The target was a DUF2750 domain-containing protein.

Target sequence: MLTSKQIDEILAKTPLKRYKYFMRTAVKEEQIWSLSNDEGWLLLDLASNQDKSAFAVFPHEEFAEIFHRQVGYEGFSAVPLDLYEFIEWLDGLEAEHIEVAVFPTPDLQSVVVRAAHLKDDFQAEFDKDKDENED

Starting minibinder: MKTREELVEEIRRLLVKLIKSKDPEERRELKRQIVELFRQIVALPPSEEDGYEVEAVGKNVAEAKFERLMNMSDEEFIQVMKQAFGPPKLQ

A model of the two together, with the target as the first chain:
Amino acid sequence: MLTSKQIDEILAKTPLKRYKYFMRTAVKEEQIWSLSNDEGWLLLDLASNQDKSAFAVFPHEEFAEIFHRQVGYEGFSAVPLDLYEFIEWLDGLEAEHIEVAVFPTPDLQSVVVRAAHLKDDFQAEFDKDKDENED
Amino acid sequence: MKTREELVEEIRRLLVKLIKSKDPEERRELKRQIVELFRQIVALPPSEEDGYEVEAVGKNVAEAKFERLMNMSDEEFIQVMKQAFGPPKLQ
């Protein structure tokens, strides 16, 4: 459970620091959060190419709720996803050319990565976490 | 060309003025200026940090967000801006 002070501190991180926070948190909790409605998952357009979409992911329920409320996506709600099911799904996202917007915030900024790149980064995070915690 | 950091600092500076303003017309104009700076931030091209691309997302709904910002109370507007861009230093 995050306090209001913790939420504000995490939101103040730069996009890259939020990306790294998301990676560590996802591995630690074995869970990520996204947004869905009755029709499916939220996909965001991208500044780089408005014909492309990105799947939005968050480290905690609170941040998904803040983003959804601030941007005004009616009928969406935060939904947890098992980390390992999400990682398997990244192959499908890559095949569909759907990128991943990692931890977007109310200023509408995010690190955006290819699904295959995110999968590789998770593998690296697993290897790092295992090595550092082997005592 | 203004960087994201320059735009954010200007938003914070205007937010200090908004917090201190007692004039409804001045407050409305300050809010308009802040939203315009926010629009410029959303319009910035992608940037790169340590090999990771950073860009605006959800541009297709950004106009609705800007409209809501202009229509909300000044107190709510200030809270939303602090959450989006960090608190201004009050001085």
């Amino acid at each position: 459970m995050l306090t209001s002070k913790q939420i504000d501190e995490i939101l103040a991180k730069t996009p890259l620091k939020r990306y790294k926070y998301f990676m560590r948190t996802a591995v630690k909790e074995e869970q990520i959060w996204s947004l869905s409605n009755d029709e499916g998952w939220l996909l965001l357009d991208l500044a780089s190419n408005q014909d492309k979409s990105a799947f939005a992911v968050f480290p905690h329920e609170e941040f998904a709720e803040i983003f959804h409320r601030q941007v005004g996506y009616e009928g969406f709600s935060a939904v947890p996803l098992d980390l390992y099911e999400f990682i398997e799904w990244l192959d499908g996202l890559e095949a569909e050319h759907i990128e991943v917007a990692v931890f977007p915030t109310p200023d509408l900024q995010s690190v955006v990565v290819r699904a295959a790149h995110l999968k590789d980064d998770f593998q690296a995070e697993f290897d790092k976490d295992k090595d550092e915690n082997e005592d | 060309m203004k960087t994201r950091e320059e735009l954010v600092e200007e938003i914070r500076r205007l937010l200090v003025k908004l917090i201190k303003s007692k004039d409804p017309e001045e407050r409305r104009e300050l809010k308009r200026q802040i939203v315009e700076l926010f629009r410029q931030i959303v319009a910035l091209p992608p940037s790169e940090e340590d090999g990771y691309e950073v860009e605006a997302v959800g541009k297709n709904v950004a106009e609705a967000k800007f409209e809501r910002l202009m229509n909300m109370s000044d107190e709510e507007f200030i809270q939303v801006m602090k959450q989006a861009f960090g608190p201004p230093k009050l001085q």

All structures and outcomes described here were computed predictions, and none was tested by experiment.

## Mutant 1: A56->S

Binder A56, in strand 2, made a backbone hydrogen bond with target A47. Serine there was predicted to be neutral, so the starting design remained the template. The new hydroxyl reached target Q109, but that extra hydrogen bond apparently counted for little.

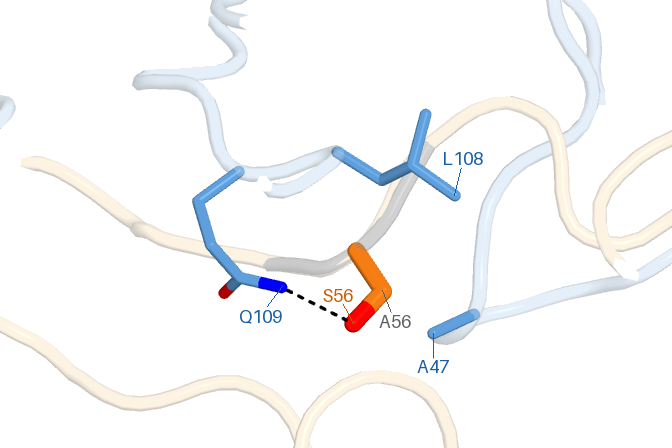
A56->S is shown with the old side chain in gray, the new one in orange, and target A47, L108 and Q109 in blue. Each close-up shows one of several predicted models, with close polar atoms joined by dashes; only those that persist from model to model count as bonds in the text.

## Mutant 2: V16->G/A56->S

The same serine came with a mutation of binder V16, a helix 1 residue with no persistent target contact. Predicted affinity was higher, and this mutant became the template. S56 again bonded to target Q109, while G16 stayed out of the interface. Since serine alone had been neutral, the gain seemed to need the glycine, though the contacts did not explain why.

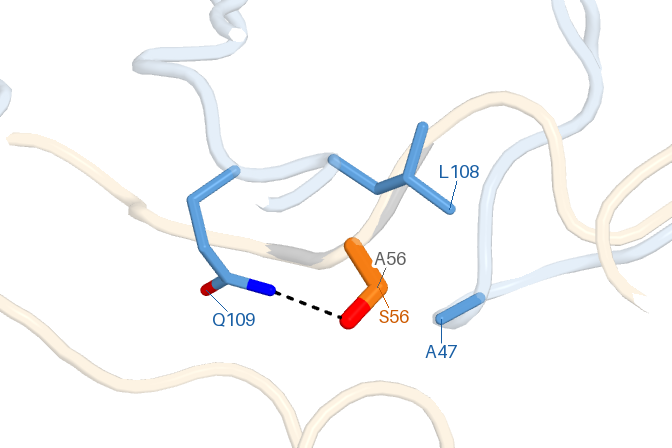
A56->S is shown beside target A47, L108 and Q109.

## Mutant 3: A62->N/A84->D

In the binder, A62 of helix 3 grazed target L108, and A84 of helix 4 rested against target P106 and D107. The modelled interface deteriorated, and the pair was dropped. Both new residues kept the same neighbours. An aspartate beside target D107 probably brought charge repulsion, although the asparagine could also have contributed.

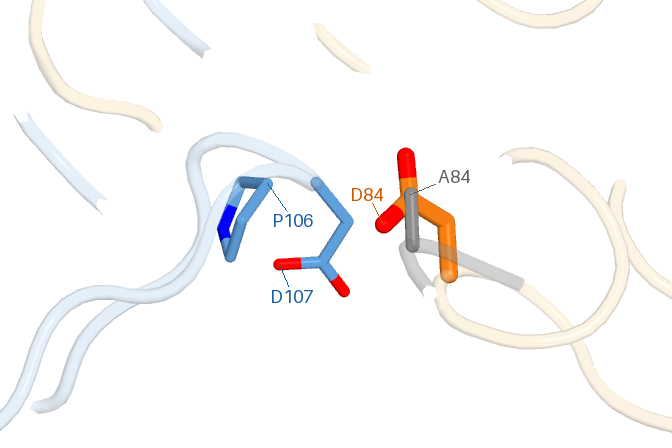
A84->D is shown with target P106 and D107.

## Mutant 4: E55->D

Binder E55, in strand 2, lay against target L46 and V112 and hydrogen-bonded to A47, S48 and S110. Shortening it left predicted binding about the same, and the template stood. Aspartate lost the packing but held on to target S48 and the S110 backbone. It also sat clear of the like charge on target E99, which may have offset the losses.

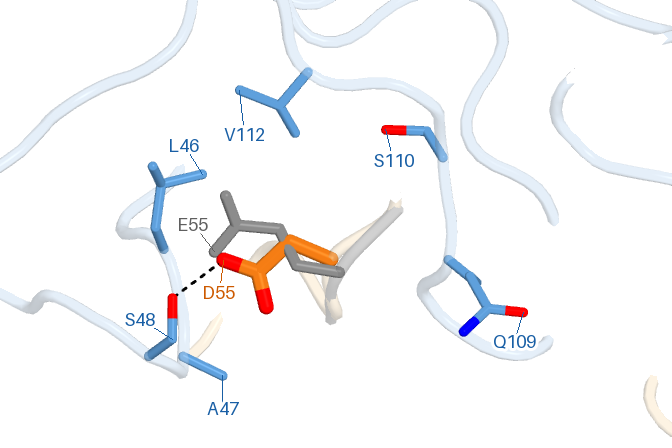
E55->D is shown among target L46, A47, S48, S110 and V112.

## Mutant 5: V42->Q/K65->H

Binder V42, in helix 2, touched target L108. K65, in helix 3, bonded to the target Q70 backbone and leaned on Q70, V71 and L108. Together the mutations were predicted to weaken binding and were not kept. Q42 added a hydrogen bond to the target L108 backbone, while H65 lost touch with that leucine. Poorer nonpolar cover for it was one possible cause.

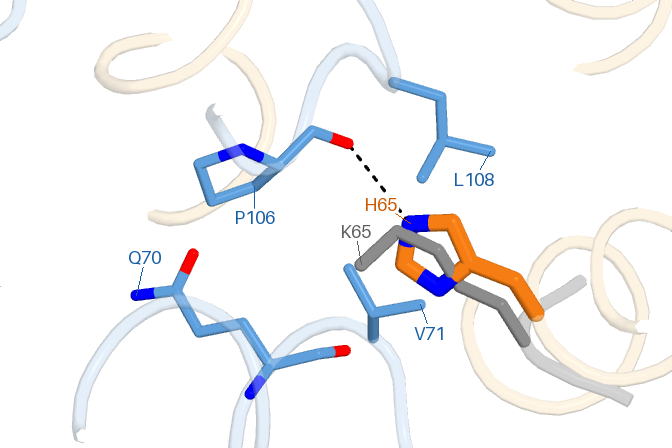
K65->H is shown near target Q70, V71 and L108.

## Mutant 6: Y52->H/Q83->V

Binder Y52, in strand 2, nestled among target L16, Y19, V111, V113 and H117 and hydrogen-bonded to D121. Q83, in helix 4, touched target L11 and bonded to Q70. Predicted affinity was lower, so the template was retained. Histidine no longer reached target V113, H117 or D121, and valine traded the glutamine's contacts for target P106. An underfilled tyrosine site seemed the likeliest cost, but neither mutation was tried alone.

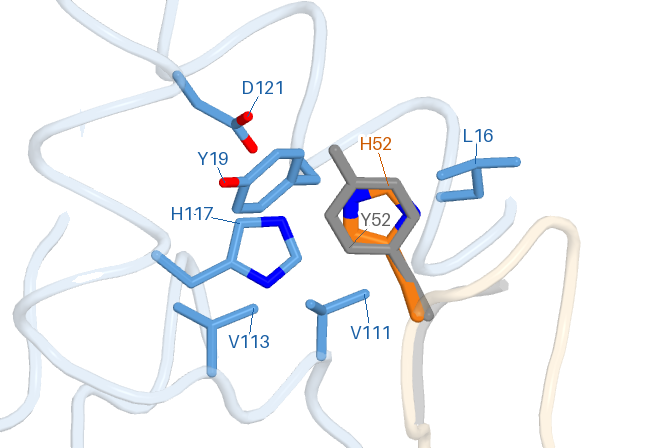
Y52->H is shown among target L16, Y19, V111, V113, H117 and D121.

## Mutant 7: E49->S/A62->I

Binder E49, in strand 1, rested on target L16, and A62, in helix 3, just reached target L108. This combination was predicted to be deleterious and was discarded. Isoleucine made fuller contact with target L108, while serine nearly let go of L16. Either the lost packing or the added bulk could have been responsible.

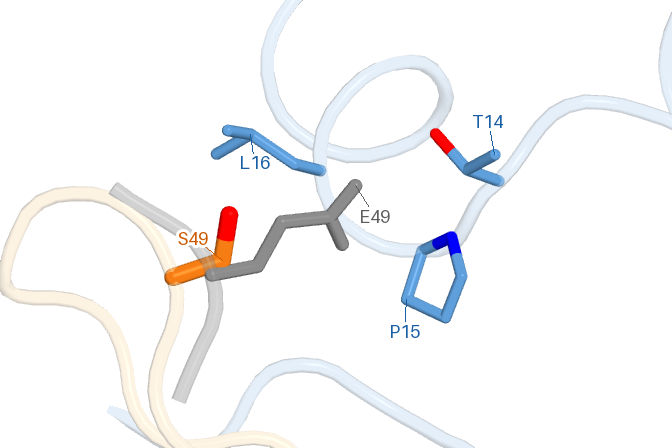
E49->S is shown beside target T14, P15 and L16.

## Mutant 8: V61->L/R68->Y

Both mutations fell in binder helix 3, where V61 touched target Y73 and R68 bonded to the backbone of target R69 and Q70. The modelled interface was about as good as before, and the template did not change. Leucine kept the Y73 contact, and tyrosine lay against target Q70 and G72, suggesting that packing could stand in for hydrogen bonds here.

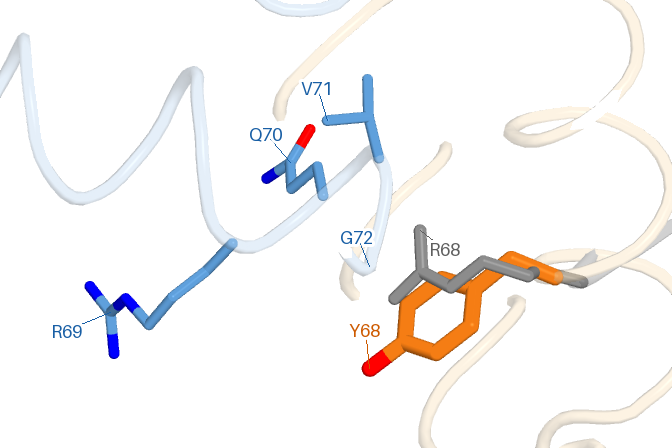
R68->Y is shown along target R69, Q70, V71 and G72.

## Mutant 9: E53->R/N60->A

Binder E53, in strand 2, paired through its backbone with target V112, and N60, in helix 3, leaned on target D45. Predicted binding was stronger, and both mutations entered the template. R53 kept the pairing and formed a salt bridge with target E99, while binder E55 no longer sat close to that acid. A60 made a backbone hydrogen bond to target D45. Better charge complementarity was a plausible reason, though the alanine's share could not be separated.

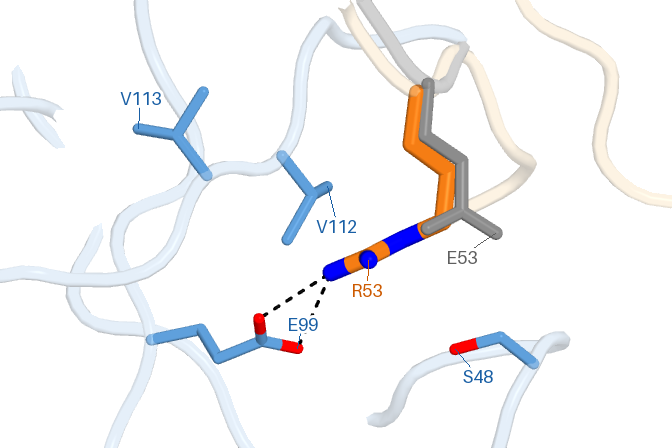
E53->R is shown with target S48, E99, V112 and V113.

## Mutant 10: F38->I/V57->S

Binder F38, in helix 2, lay against target D107. V57, in the loop after strand 2, touched target L44, L108 and S110. Predicted affinity was far lower, and neither mutation was retained. Isoleucine made no lasting target contact, while serine kept its backbone bond to target L108 but packed only against L44. Thinning two nonpolar contacts at once probably accounted for the drop.

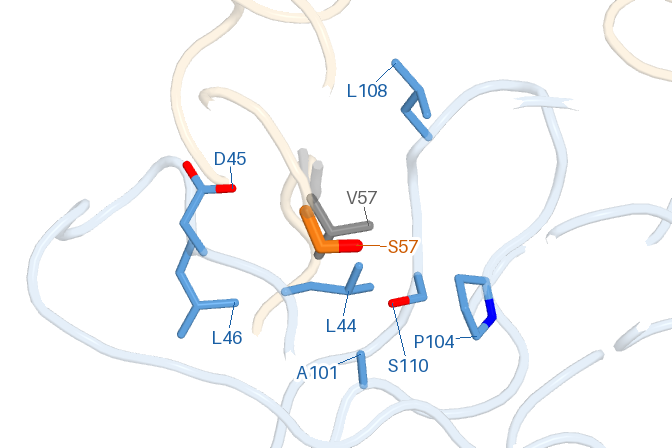
V57->S is shown in a site including target L44, L108 and S110.

## Mutant 11: K65->V

In the current template, K65 of binder helix 3 hydrogen-bonded to the target Q70 backbone. Valine was predicted to be beneficial and was carried forward. It packed against Q70 instead, and binder F38 gained contact with target L108. A compact side chain may have let this region settle more snugly, without the cost of pinning down a flexible, charged lysine.

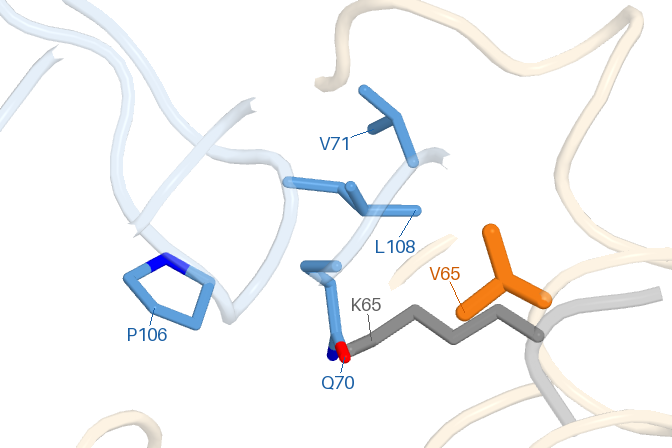
K65->V is shown near target Q70, V71, P106 and L108.

## Mutant 12: F38->H

The ring of binder F38 now covered both target D107 and L108. Histidine was predicted to weaken binding greatly, so the template kept phenylalanine. H38 only brushed target P106 and D107, and binder A84 lost its hold on the same two residues. This single mutation suggested that a smaller, more polar ring supported that target loop poorly.

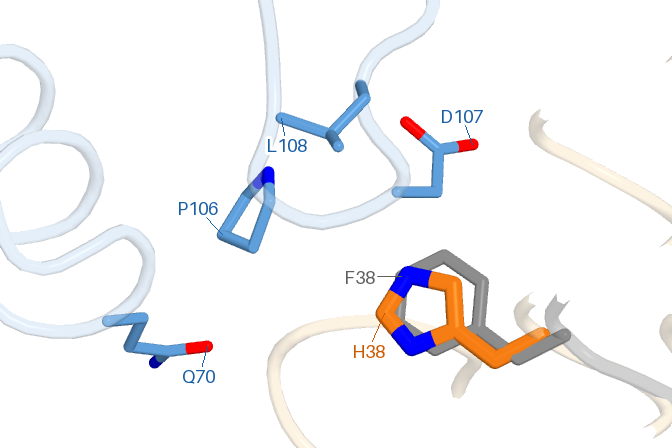
F38->H is shown facing target P106, D107 and L108.

## Mutant 13: F38->H/R53->E

Histidine again replaced the binder ring that covered target D107 and L108, while R53, the partner of target E99, reverted to glutamate. The modelled interface deteriorated sharply, and the mutant was rejected. H38 made only glancing contact, the salt bridge vanished, and binder E55 was again near target E99. Histidine alone had been very costly, so the reversal's own effect remained uncertain.

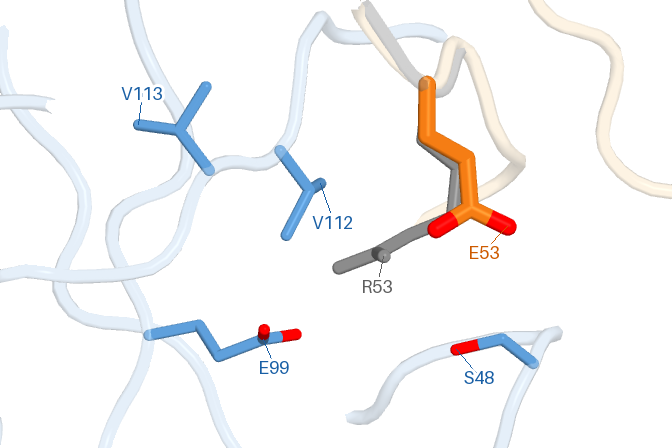
R53->E is shown with target S48, E99, V112 and V113.

## Mutant 14: E49->I

Binder E49, in strand 1, still lay on target L16. With isoleucine, predicted affinity was essentially unchanged, and the template stayed. The new side chain scarcely reached L16, so close packing there looked dispensable. That hinted that the loss in mutant 7 came from I62 or from some other property of serine.

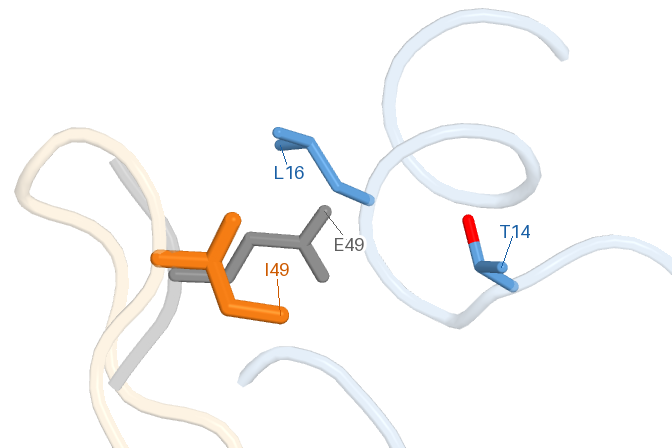
E49->I is shown beside target T14 and L16.

## Mutant 15: P46->K/Q83->E

Binder P46, in a loop, touched target S48, and Q83, in helix 4, touched target L11. The pair was predicted to be neutral and was not adopted. Lysine kept only faint contact with S48, while glutamate preserved the L11 packing, presumably because it closely matched glutamine in shape.

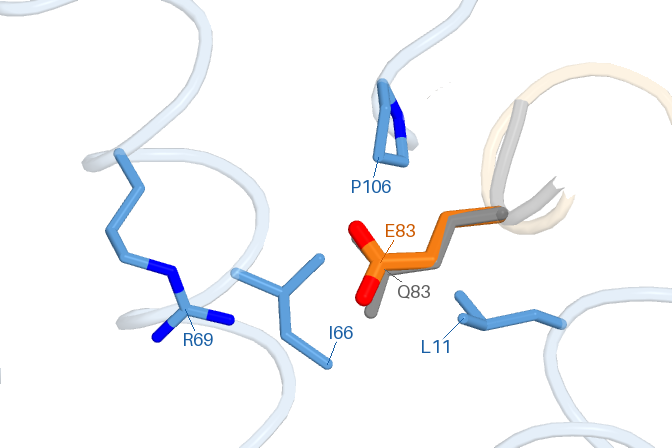
Q83->E is shown with target L11, I66, R69 and P106.

## Mutant 16: E55->K/R68->N

Binder E55 hydrogen-bonded to target A47 and S48 and packed against L46, S48 and V112, while binder R68 held the backbone of target R69 and Q70. Predicted binding was much weaker, and the template was left alone. K55 retained only the backbone pairing with target S110 and contact with V112, and N68 hardly reached the target. Because mutant 8 had tolerated losing the arginine's hydrogen bonds, suspicion fell mainly on the lysine, which could not replace a carboxylate as a hydrogen-bond acceptor.

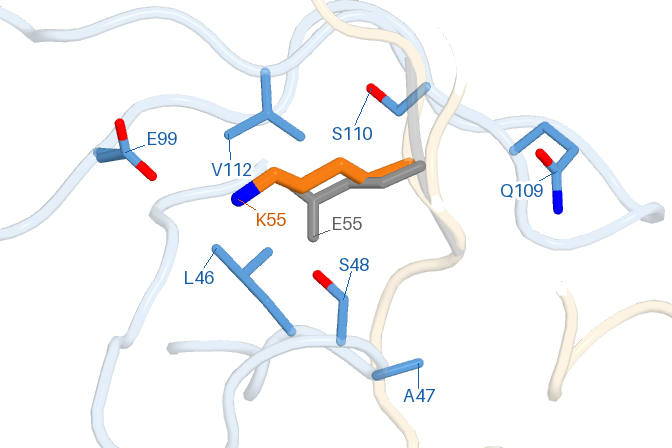
E55->K is shown among target L46, A47, S48, E99, S110 and V112.

## Mutant 17: V65->R/F85->S

Binder V65 sat against target Q70, and F85, in helix 4, against target D107. These mutations were predicted to be strongly deleterious and were set aside. Arginine bonded to the backbone of target Q70 and P106, but serine left the interface and binder F38 lost target L108. The new bonds apparently could not make up for the missing aromatic packing, and a long cation at 65 may itself have hurt.

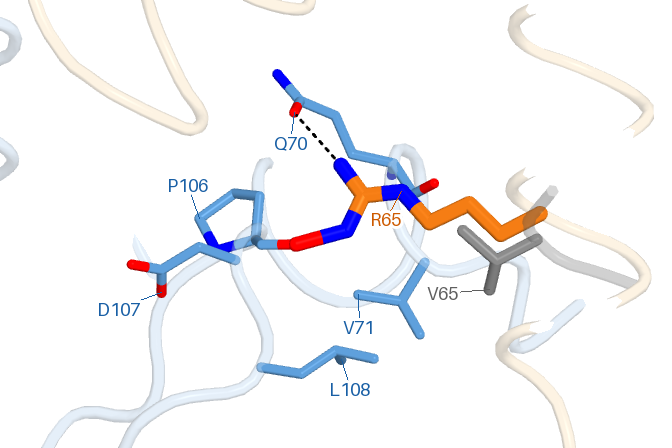
V65->R is shown near target Q70, V71, P106, D107 and L108.

## Mutant 18: F38->H/R53->Y

Binder F38, over target D107 and L108, was mutated together with R53, which bridged to target E99. Predicted affinity was much lower, and the template held. This time histidine bonded to the target D107 backbone, though it missed L108, and tyrosine kept only the backbone pairing with target V112. One new hydrogen bond seemed a poor exchange for the nonpolar contact and the salt bridge.

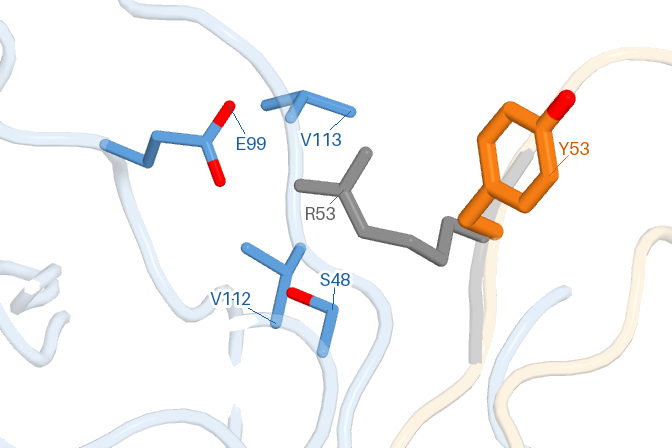
R53->Y is shown with target S48, E99, V112 and V113.

## Mutant 19: F38->W/G58->H

Larger residues replaced binder F38, on target D107 and L108, and the loop residue G58, whose backbone paired with target D45. The modelled interface deteriorated severely, and neither was kept. Tryptophan retained both contacts and bonded to the D107 backbone, while histidine added packing on target D45 and L46. However, binder V42 lost target L108, V57 lost target S110, and K59 lost its bond to target D45. Bulk at either site may have displaced these neighbours.

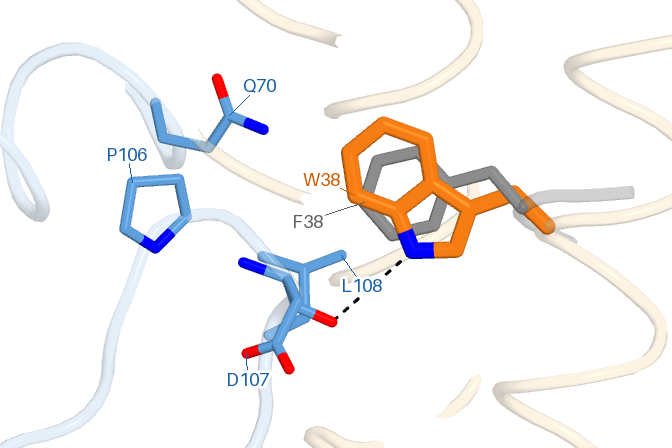
F38->W is shown facing target P106, D107 and L108.

## The resulting design

The best design was mutant 11, carrying V16->G/E53->R/A56->S/N60->A/K65->V, and its predicted binding was far stronger than that of the starting minibinder.

Final sequence: MKTREELVEEIRRLLGKLIKSKDPEERRELKRQIVELFRQIVALPPSEEDGYRVESVGKAVAEAVFERLMNMSDEEFIQVMKQAFGPPKLQ

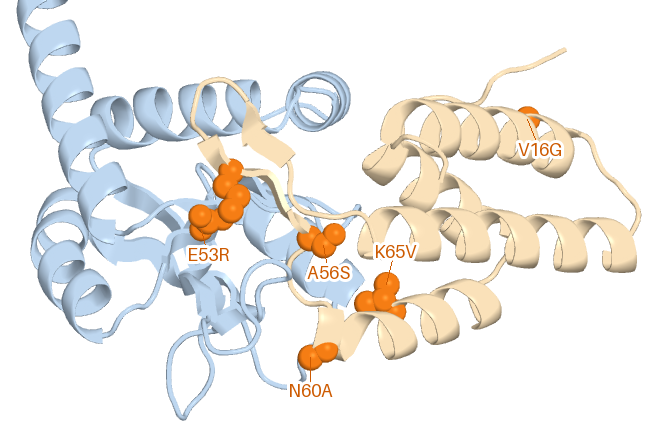
The final complex is shown with the target in pale blue, the binder in pale orange, and side chains that differ from the start as orange spheres.

## What this target wanted

The predictions favored a binder whose strand 2 and following loop paired through the backbone with target V112, S110, L108, A47 and D45. Along that stretch, the preferred side chains were a tyrosine at 52 spanning the site from target L16 to D121, an arginine at 53 facing target E99, and an acid at 55 bonding to target S48. A nonpolar valine at 57 and a glycine at 58 completed it. Most of these preferences rested on paired mutations and were therefore tentative.

The clearest evidence supported phenylalanine at binder position 38, against target D107 and L108, and valine rather than lysine at 65, against target Q70. Binder A84 and F85 probably helped hold the target loop around D107. Positions 46, 49, 61, 68 and 83 each tolerated some change, while the benefit associated with G16 remained unexplained.

The models argued most directly against histidine at binder position 38 and, less certainly, against lysine at 55, an acid beside target D107, bulk at 58, and smaller residues at 52, 57 or 85. Mutants that gained hydrogen bonds while giving up nonpolar packing around target P106 to L108 were repeatedly predicted to bind more weakly.